# Mutating an antibody Fv against a Paenibacillus MerR-type protein

The target was the HTH merR-type domain-containing protein from Paenibacillus sp. CAA11.

Target sequence: MKGGGNAMERFTIGQVAEAANVNLETVKYYEKRELLPKPARSGSGYRLYTKSAVEDIRLIKQRATSLRKS

Starting Fv (VH and VL, each numbered sequentially): VH: QVQLVQSGAEVKKPGSSVKVSCKASGGSFSKHPISWVRQAPGQGLEWMGGILPELGLANYAQKFQGRVTITADESTSTAYMELSSLRSEDTAVYYCARATFYYDDGHERNVYALGIWGQGTTVTVSS VL: QSALTQPASVSASPGQSITISCTGTSSDVEYSEYVSWYQQHPGKAPKLLIFDDSERASGVSHRFSGSKSGNTASLTISGLQAEDEADYYCASKAGLGIRVFGTGTKVTVL

The two are predicted to dock like this:
């Protein structure tokens, strides 16, 4: 089994939102709709995301923008 | 209490398609992803795909990409799974399932795990 | 497609404890990926036992407990009873909107 520990960089919700060019509420919405995995929490309780979350948010945004609801 | 009720058993010939329905009642529909999971006789559970109804956003397991289409109709609170080009190995029980909301000390908390399951729909593919 | 590896079968006598492992083979994003566990009796739909690695679903006996360390999750059944004889599956998210189930474990109560 590979990985574990602190090899992976973590980001706050604000950092992730800024990097993905969405507002913070969009990131929360994607979490609540299970489009994003539930993030880990810091010792003080705030959300911690991996780098892959930024790319996931960008992809969700792209797919949602190209879709149309009837 | 949210319930998922699926359409009845189907007997199909190879090369045909099947469309299974999954109607939600007793709760909200549009905000909750619906997953489709199948189980061939004597085999394990296999996730096929899922959809978030309010966005019409579907995702599929690679194995089924190109043969499965998952849709949702918000007006009837019903999700559908259509599997085309059926083969004998597609004989299975097909389930729909979704996560539950879990209130923790009065706060809404999403449970990503599949806590609500339909009763299953047996699809038999034989010549 | 990625799979979560489980032992094919586990058996023990009533009153004993068993542990079922669930090991990921393809993910480097291990600590943010929550594992769930399901029980399935013959002819029935699966029933959620554990979510978020260690949280019991409503109405699930305290004899069931879950844990995760690294890329391995574990389900422990203590005080094994006849009705615990069933198939058990772990599950996790495998990517953007993608889920994966483990290979399944048949538990036999001797």

All structures and outcomes here were predicted computationally, and none was tested experimentally.

## 1. VL G97S

G97 lay in CDR-L3 of the starting design, which had no reliable pose and hence no assignable contacts. With G97S, the binder likely ranked below the running best, the starting design. The mutant could not be placed confidently either, so the loss went unexplained.

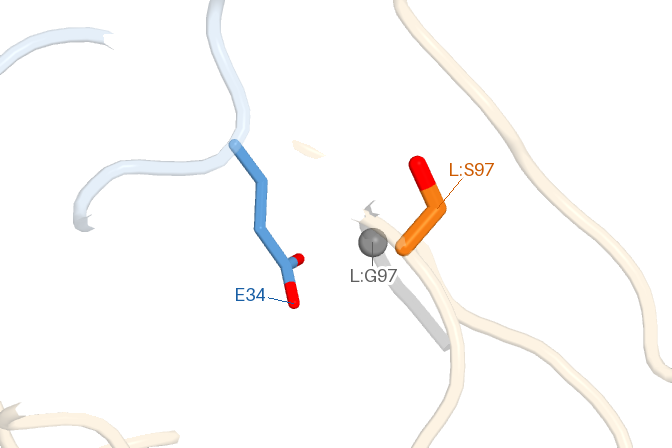
VL G97S near target E34, with the old binder laid onto the new pose, the old side chain gray, the new one orange and target residues blue. The close-ups each come from a single predicted structure, whose polar contacts are dashed; the discussion ignores those that don't recur across predictions.

## 2. VH K31E

K31, in CDR-H1, likewise had no defined partner. Against the running best, K31E was predicted to bind far more strongly, and it was carried forward. A credible pose emerged, with VH E31 against target R33. Replacing a positive charge with a negative one beside that arginine probably turned repulsion into attraction.

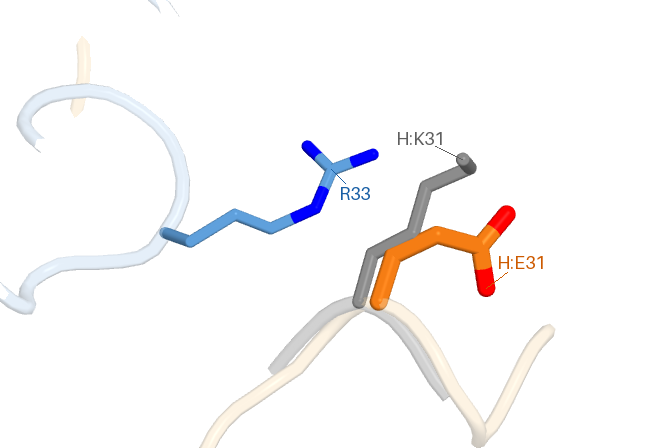
VH K31E with target R33.

## 3. VH L52W

L52, in CDR-H2, rested against target R33 and L35. With L52W, modelled binding came out far weaker than for the running best. The pose was no longer reliable, suggesting that this spot depended on leucine's particular shape, which an indole could not reproduce.

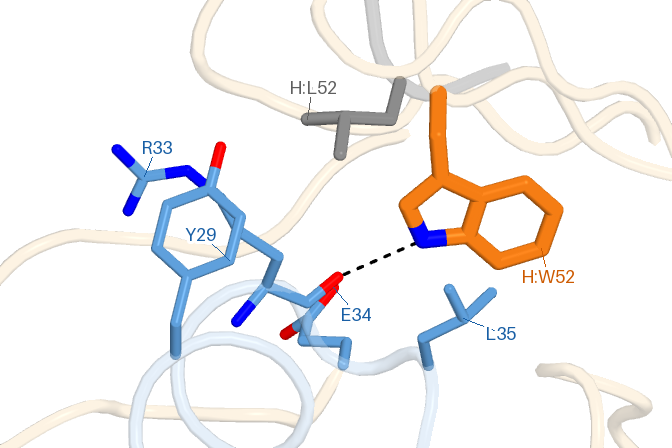
VH L52W with target Y29, R33, E34 and L35.

## 4. VL Y31F

Y31, in CDR-L1, only grazed target P37. The Y31F mutant was expected to bind less avidly than the running best. Phenylalanine made no persistent target contact. The missing hydroxyl presumably mattered, although the contacts at this stage did not show how.

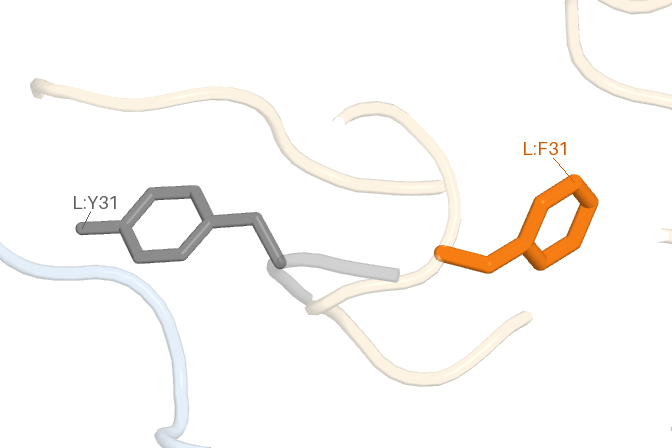
VL Y31F, with the old binder laid onto the new pose and no target residue near enough to draw.

## 5. VH Y112E

Y112, in CDR-H3, hydrogen-bonded to the backbone of target E31 and L36 and lay against E34, P37 and K38. Predicted binding under Y112E was severely impaired, and the Fv lost its defined pose. Glutamate probably could not replace the ring's packing or the hydrogen-bond-donating hydroxyl, and it would have brought negative charge close to target E31 and E34.

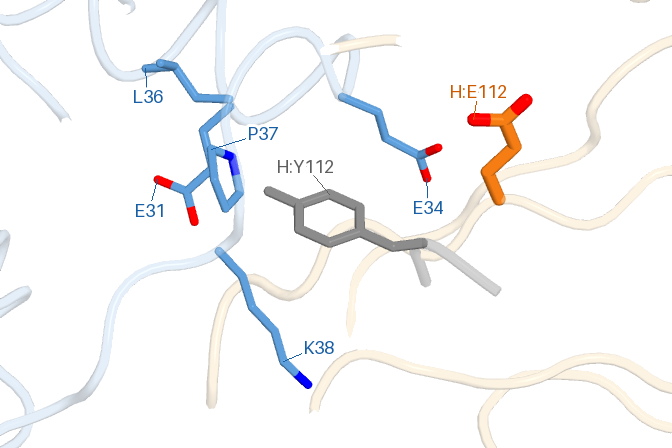
VH Y112E with target E31, E34, L36, P37 and K38.

## 6. VH Y103E

Y103, also in CDR-H3, brushed target K32. The Y103E variant probably bound about as well as the running best, and it was not kept. The glutamate formed no lasting contact, even with that lysine, so the position appeared peripheral.

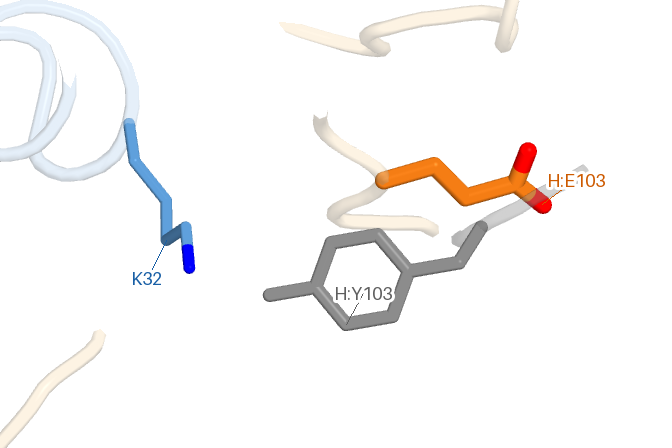
VH Y103E with target K32.

## 7. VL Y34H

Y34, in CDR-L1, leaned on target K38. With Y34H, the binder likely ranked alongside the running best, and tyrosine stayed. Histidine preserved the contact, suggesting that either flat ring could support the lysine's aliphatic stem.

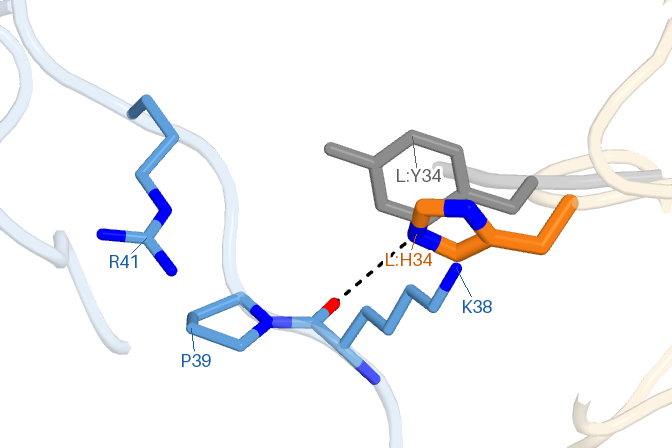
VL Y34H with target K38, P39 and R41.

## 8. VL I98R

I98, in CDR-L3, had no consistent contact with the target. Compared with the running best, I98R was stronger in the prediction, and it joined VH K31E. The arginine had no steady partner either, but neighbouring VL G97 gained a main-chain hydrogen bond with the backbone of target L35. The benefit may have come indirectly, through the seating of the loop.

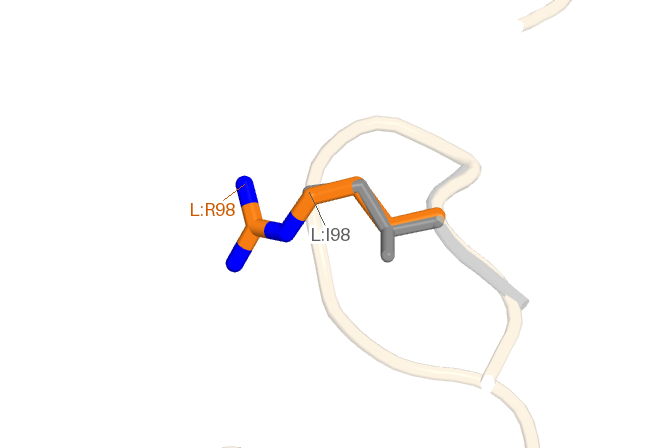
VL I98R, with no target residue near enough to draw.

## 9. VH L52I

This mutation swapped the leucine lying against target R33 and L35 for its isomer. With L52I, computed binding came out far weaker than for the running best. As with tryptophan, no dependable pose remained. Isoleucine matches leucine in size and hydrophobicity but branches nearer the backbone, so the requirement here seemed to be shape.

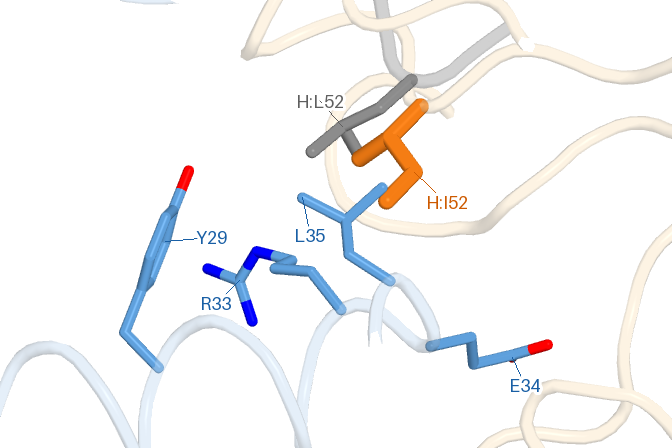
VH L52I with target Y29, R33, E34 and L35, the variant laid onto the earlier design's pose.

## 10. VH P33I

P33, in CDR-H1, contacted target R33 and E34. The P33I mutant was expected to bind more avidly than the running best, and it was adopted. Isoleucine retained only the E34 contact, while VL Y31 settled against target S52 and the bond between VL G97 and target L35 disappeared. Removing proline may have relaxed the loop, but these exchanges did not clearly explain the gain.

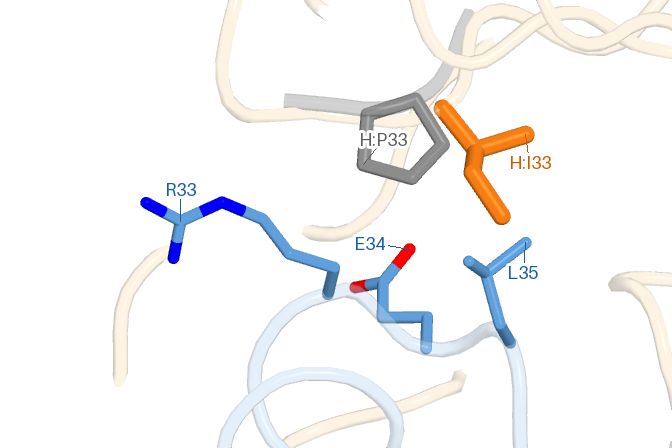
VH P33I with target R33, E34 and L35.

## 11. VL L96A

L96, in CDR-L3, made a backbone-to-backbone hydrogen bond with target L35 and nestled against D56, L59 and I60. Modelled binding under L96A was badly impaired. Alanine offered only a backbone hydrogen bond to D56. VL Y31 also lost its contacts with target P37 and D56, and VL K93 its packing against target E34.

New contacts, from VH L55 to target Y29 and from VL Y34 to the backbone of target P39, did not compensate. The leucine was probably a hydrophobic anchor on the target helix, which a methyl group was too short to replace.

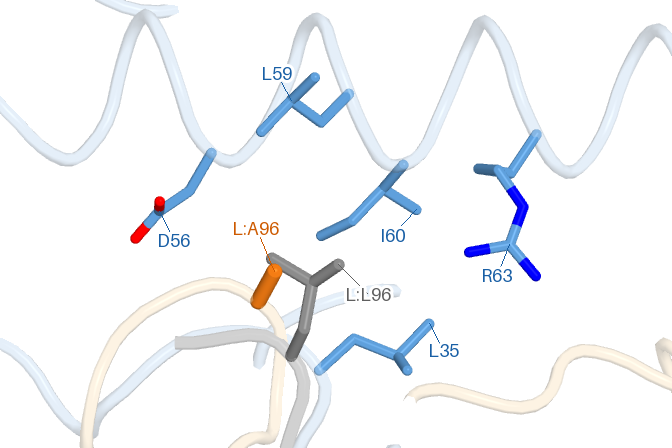
VL L96A with target L35, D56, L59, I60 and R63.

## 12. VH G56A

G56, in CDR-H2, made glancing contact with target L67. The G56A variant probably bound about as well as the running best, and it was set aside. Alanine found no stable partner and the pose shifted, with VH L55 meeting target Y29 and VL Y31 losing its hydrogen bond to target D56. These changes may have cancelled out.

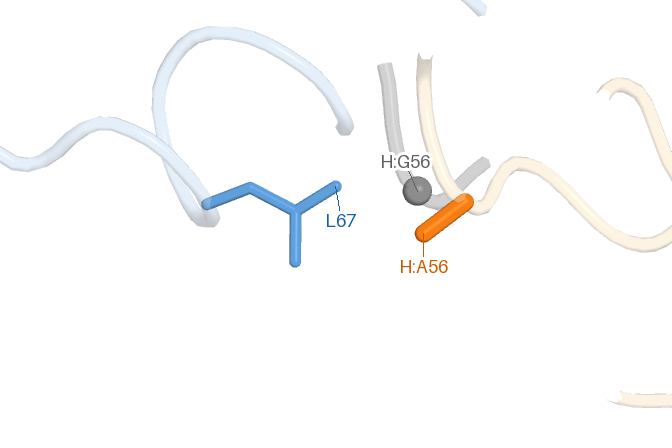
VH G56A with target L67.

## 13. VL K93Q

K93, in CDR-L3, lay against target E34 and hydrogen-bonded to its backbone. With K93Q, the binder likely ranked above the running best, and the mutation was retained. Glutamine rested against target P37 in a shifted pose. VL L4, in the framework, reached target M1, and VL E30 packed against and hydrogen-bonded to target T50.

In exchange, VH Y112 lost its bond to the backbone of target E31, and VL Y31 left target P37 and S52. The shorter, neutral side chain may have let VL sit more favorably overall.

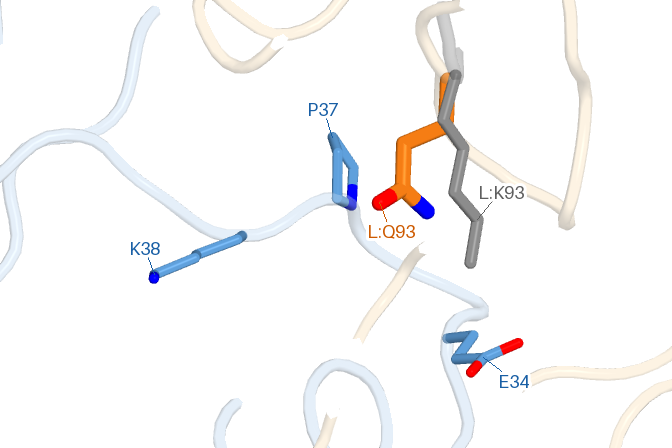
VL K93Q with target E34, P37 and K38.

## 14. VL V35W

V35, in CDR-L1, touched target M1. Against the running best, V35W was predicted to be equivalent, and valine stayed. Tryptophan made no steady contact. VL L4 and S32 also let go of target M1, and VH L57 of target R63, while VL E33 gained contact with target A40. The hold on the target's N-terminus therefore seemed dispensable.

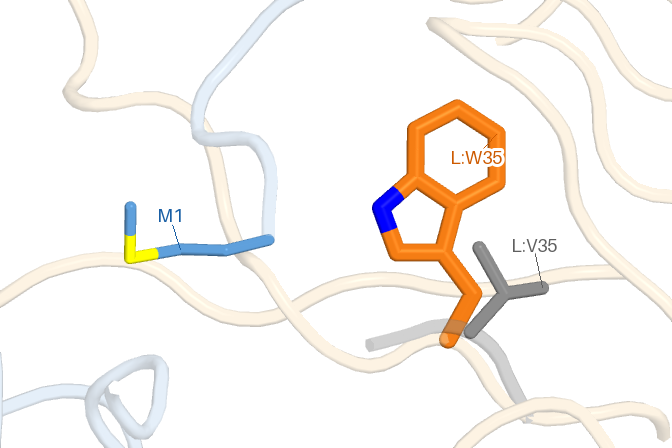
VL V35W with target M1.

## 15. VH L55G

L55, in CDR-H2, lightly touched target Y29, L35 and L67. With L55G, predicted binding came out weaker than for the running best. Glycine only skimmed L67, although VH L57 picked up target L35. The leucine may have helped cover this hydrophobic patch, or glycine may have loosened the loop.

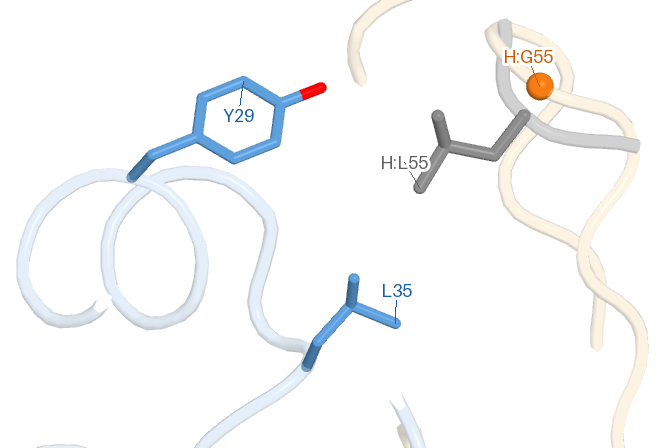
VH L55G with target Y29 and L35.

## 16. VL S26R

S26, in CDR-L1, lay just within reach of target G3 and G4. The S26R mutant was expected to bind much as the running best did, and it was not taken up. R26 formed a backbone-to-backbone hydrogen bond with G3. VL Q93 and G97 gained bonds to the backbone of target K38 and E34, respectively, while VL L96 lost target R63. The arginine side chain itself appeared to add little.

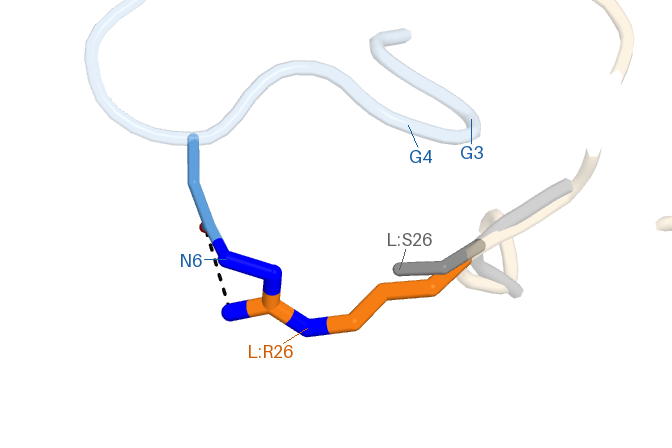
VL S26R with target G3, G4 and N6.

## The best design and what the target wants

The best design carried VH K31E and P33I with VL I98R and K93Q. It had a confidently modelled interface and was predicted to bind far better than the start.

Final sequence: VH: QVQLVQSGAEVKKPGSSVKVSCKASGGSFSEHIISWVRQAPGQGLEWMGGILPELGLANYAQKFQGRVTITADESTSTAYMELSSLRSEDTAVYYCARATFYYDDGHERNVYALGIWGQGTTVTVSS VL: QSALTQPASVSASPGQSITISCTGTSSDVEYSEYVSWYQQHPGKAPKLLIFDDSERASGVSHRFSGSKSGNTASLTISGLQAEDEADYYCASQAGLGRRVFGTGTKVTVL

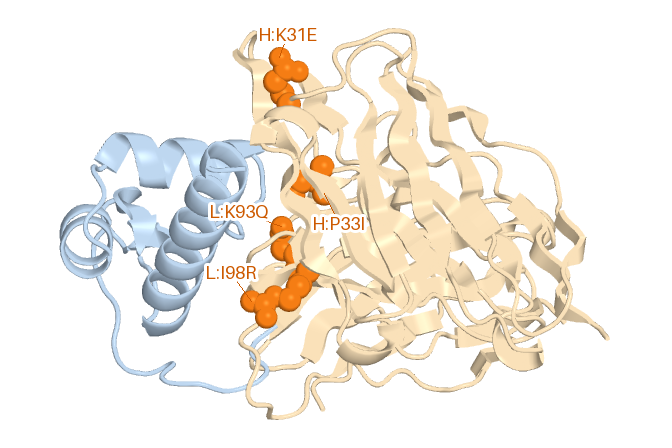
The whole final complex, with the target pale blue, the binder pale orange and side chains that differ from the start as orange spheres.

The predictions favored an interface built on target R33 to K38 and the helix running from D56 to L67. The anchors were leucine at VH 52 against target R33 and L35, tyrosine at VH 112 across target E34 and K38, and leucine at VL 96 against target D56, L59, I60 and R63.

Around these, the models favored complementary charge, above all glutamate at VH 31 beside target R33. The final model also had salt bridges from VH E54 to target R33, VL D52 to target K38, VL E33 to target R10, VL R98 to target D56 and VL R99 to target E34, though their individual worth was not isolated. Isoleucine at VH 33 and glutamine at VL 93 were preferred, perhaps for how they seated the loops. VL 34 accepted tyrosine or histidine, and the mutations tried at VH 56, VH 103, VL 26 and VL 35 made little difference.

The predictions argued most strongly against reshaping VH L52, even conservatively, making VH Y112 acidic, shortening VL L96 or leaving lysine at VH 31. They also disfavored removing the side chain of VH L55 or the hydroxyl of VL Y31 and, with only unreliable poses to judge from, placing serine at VL 97.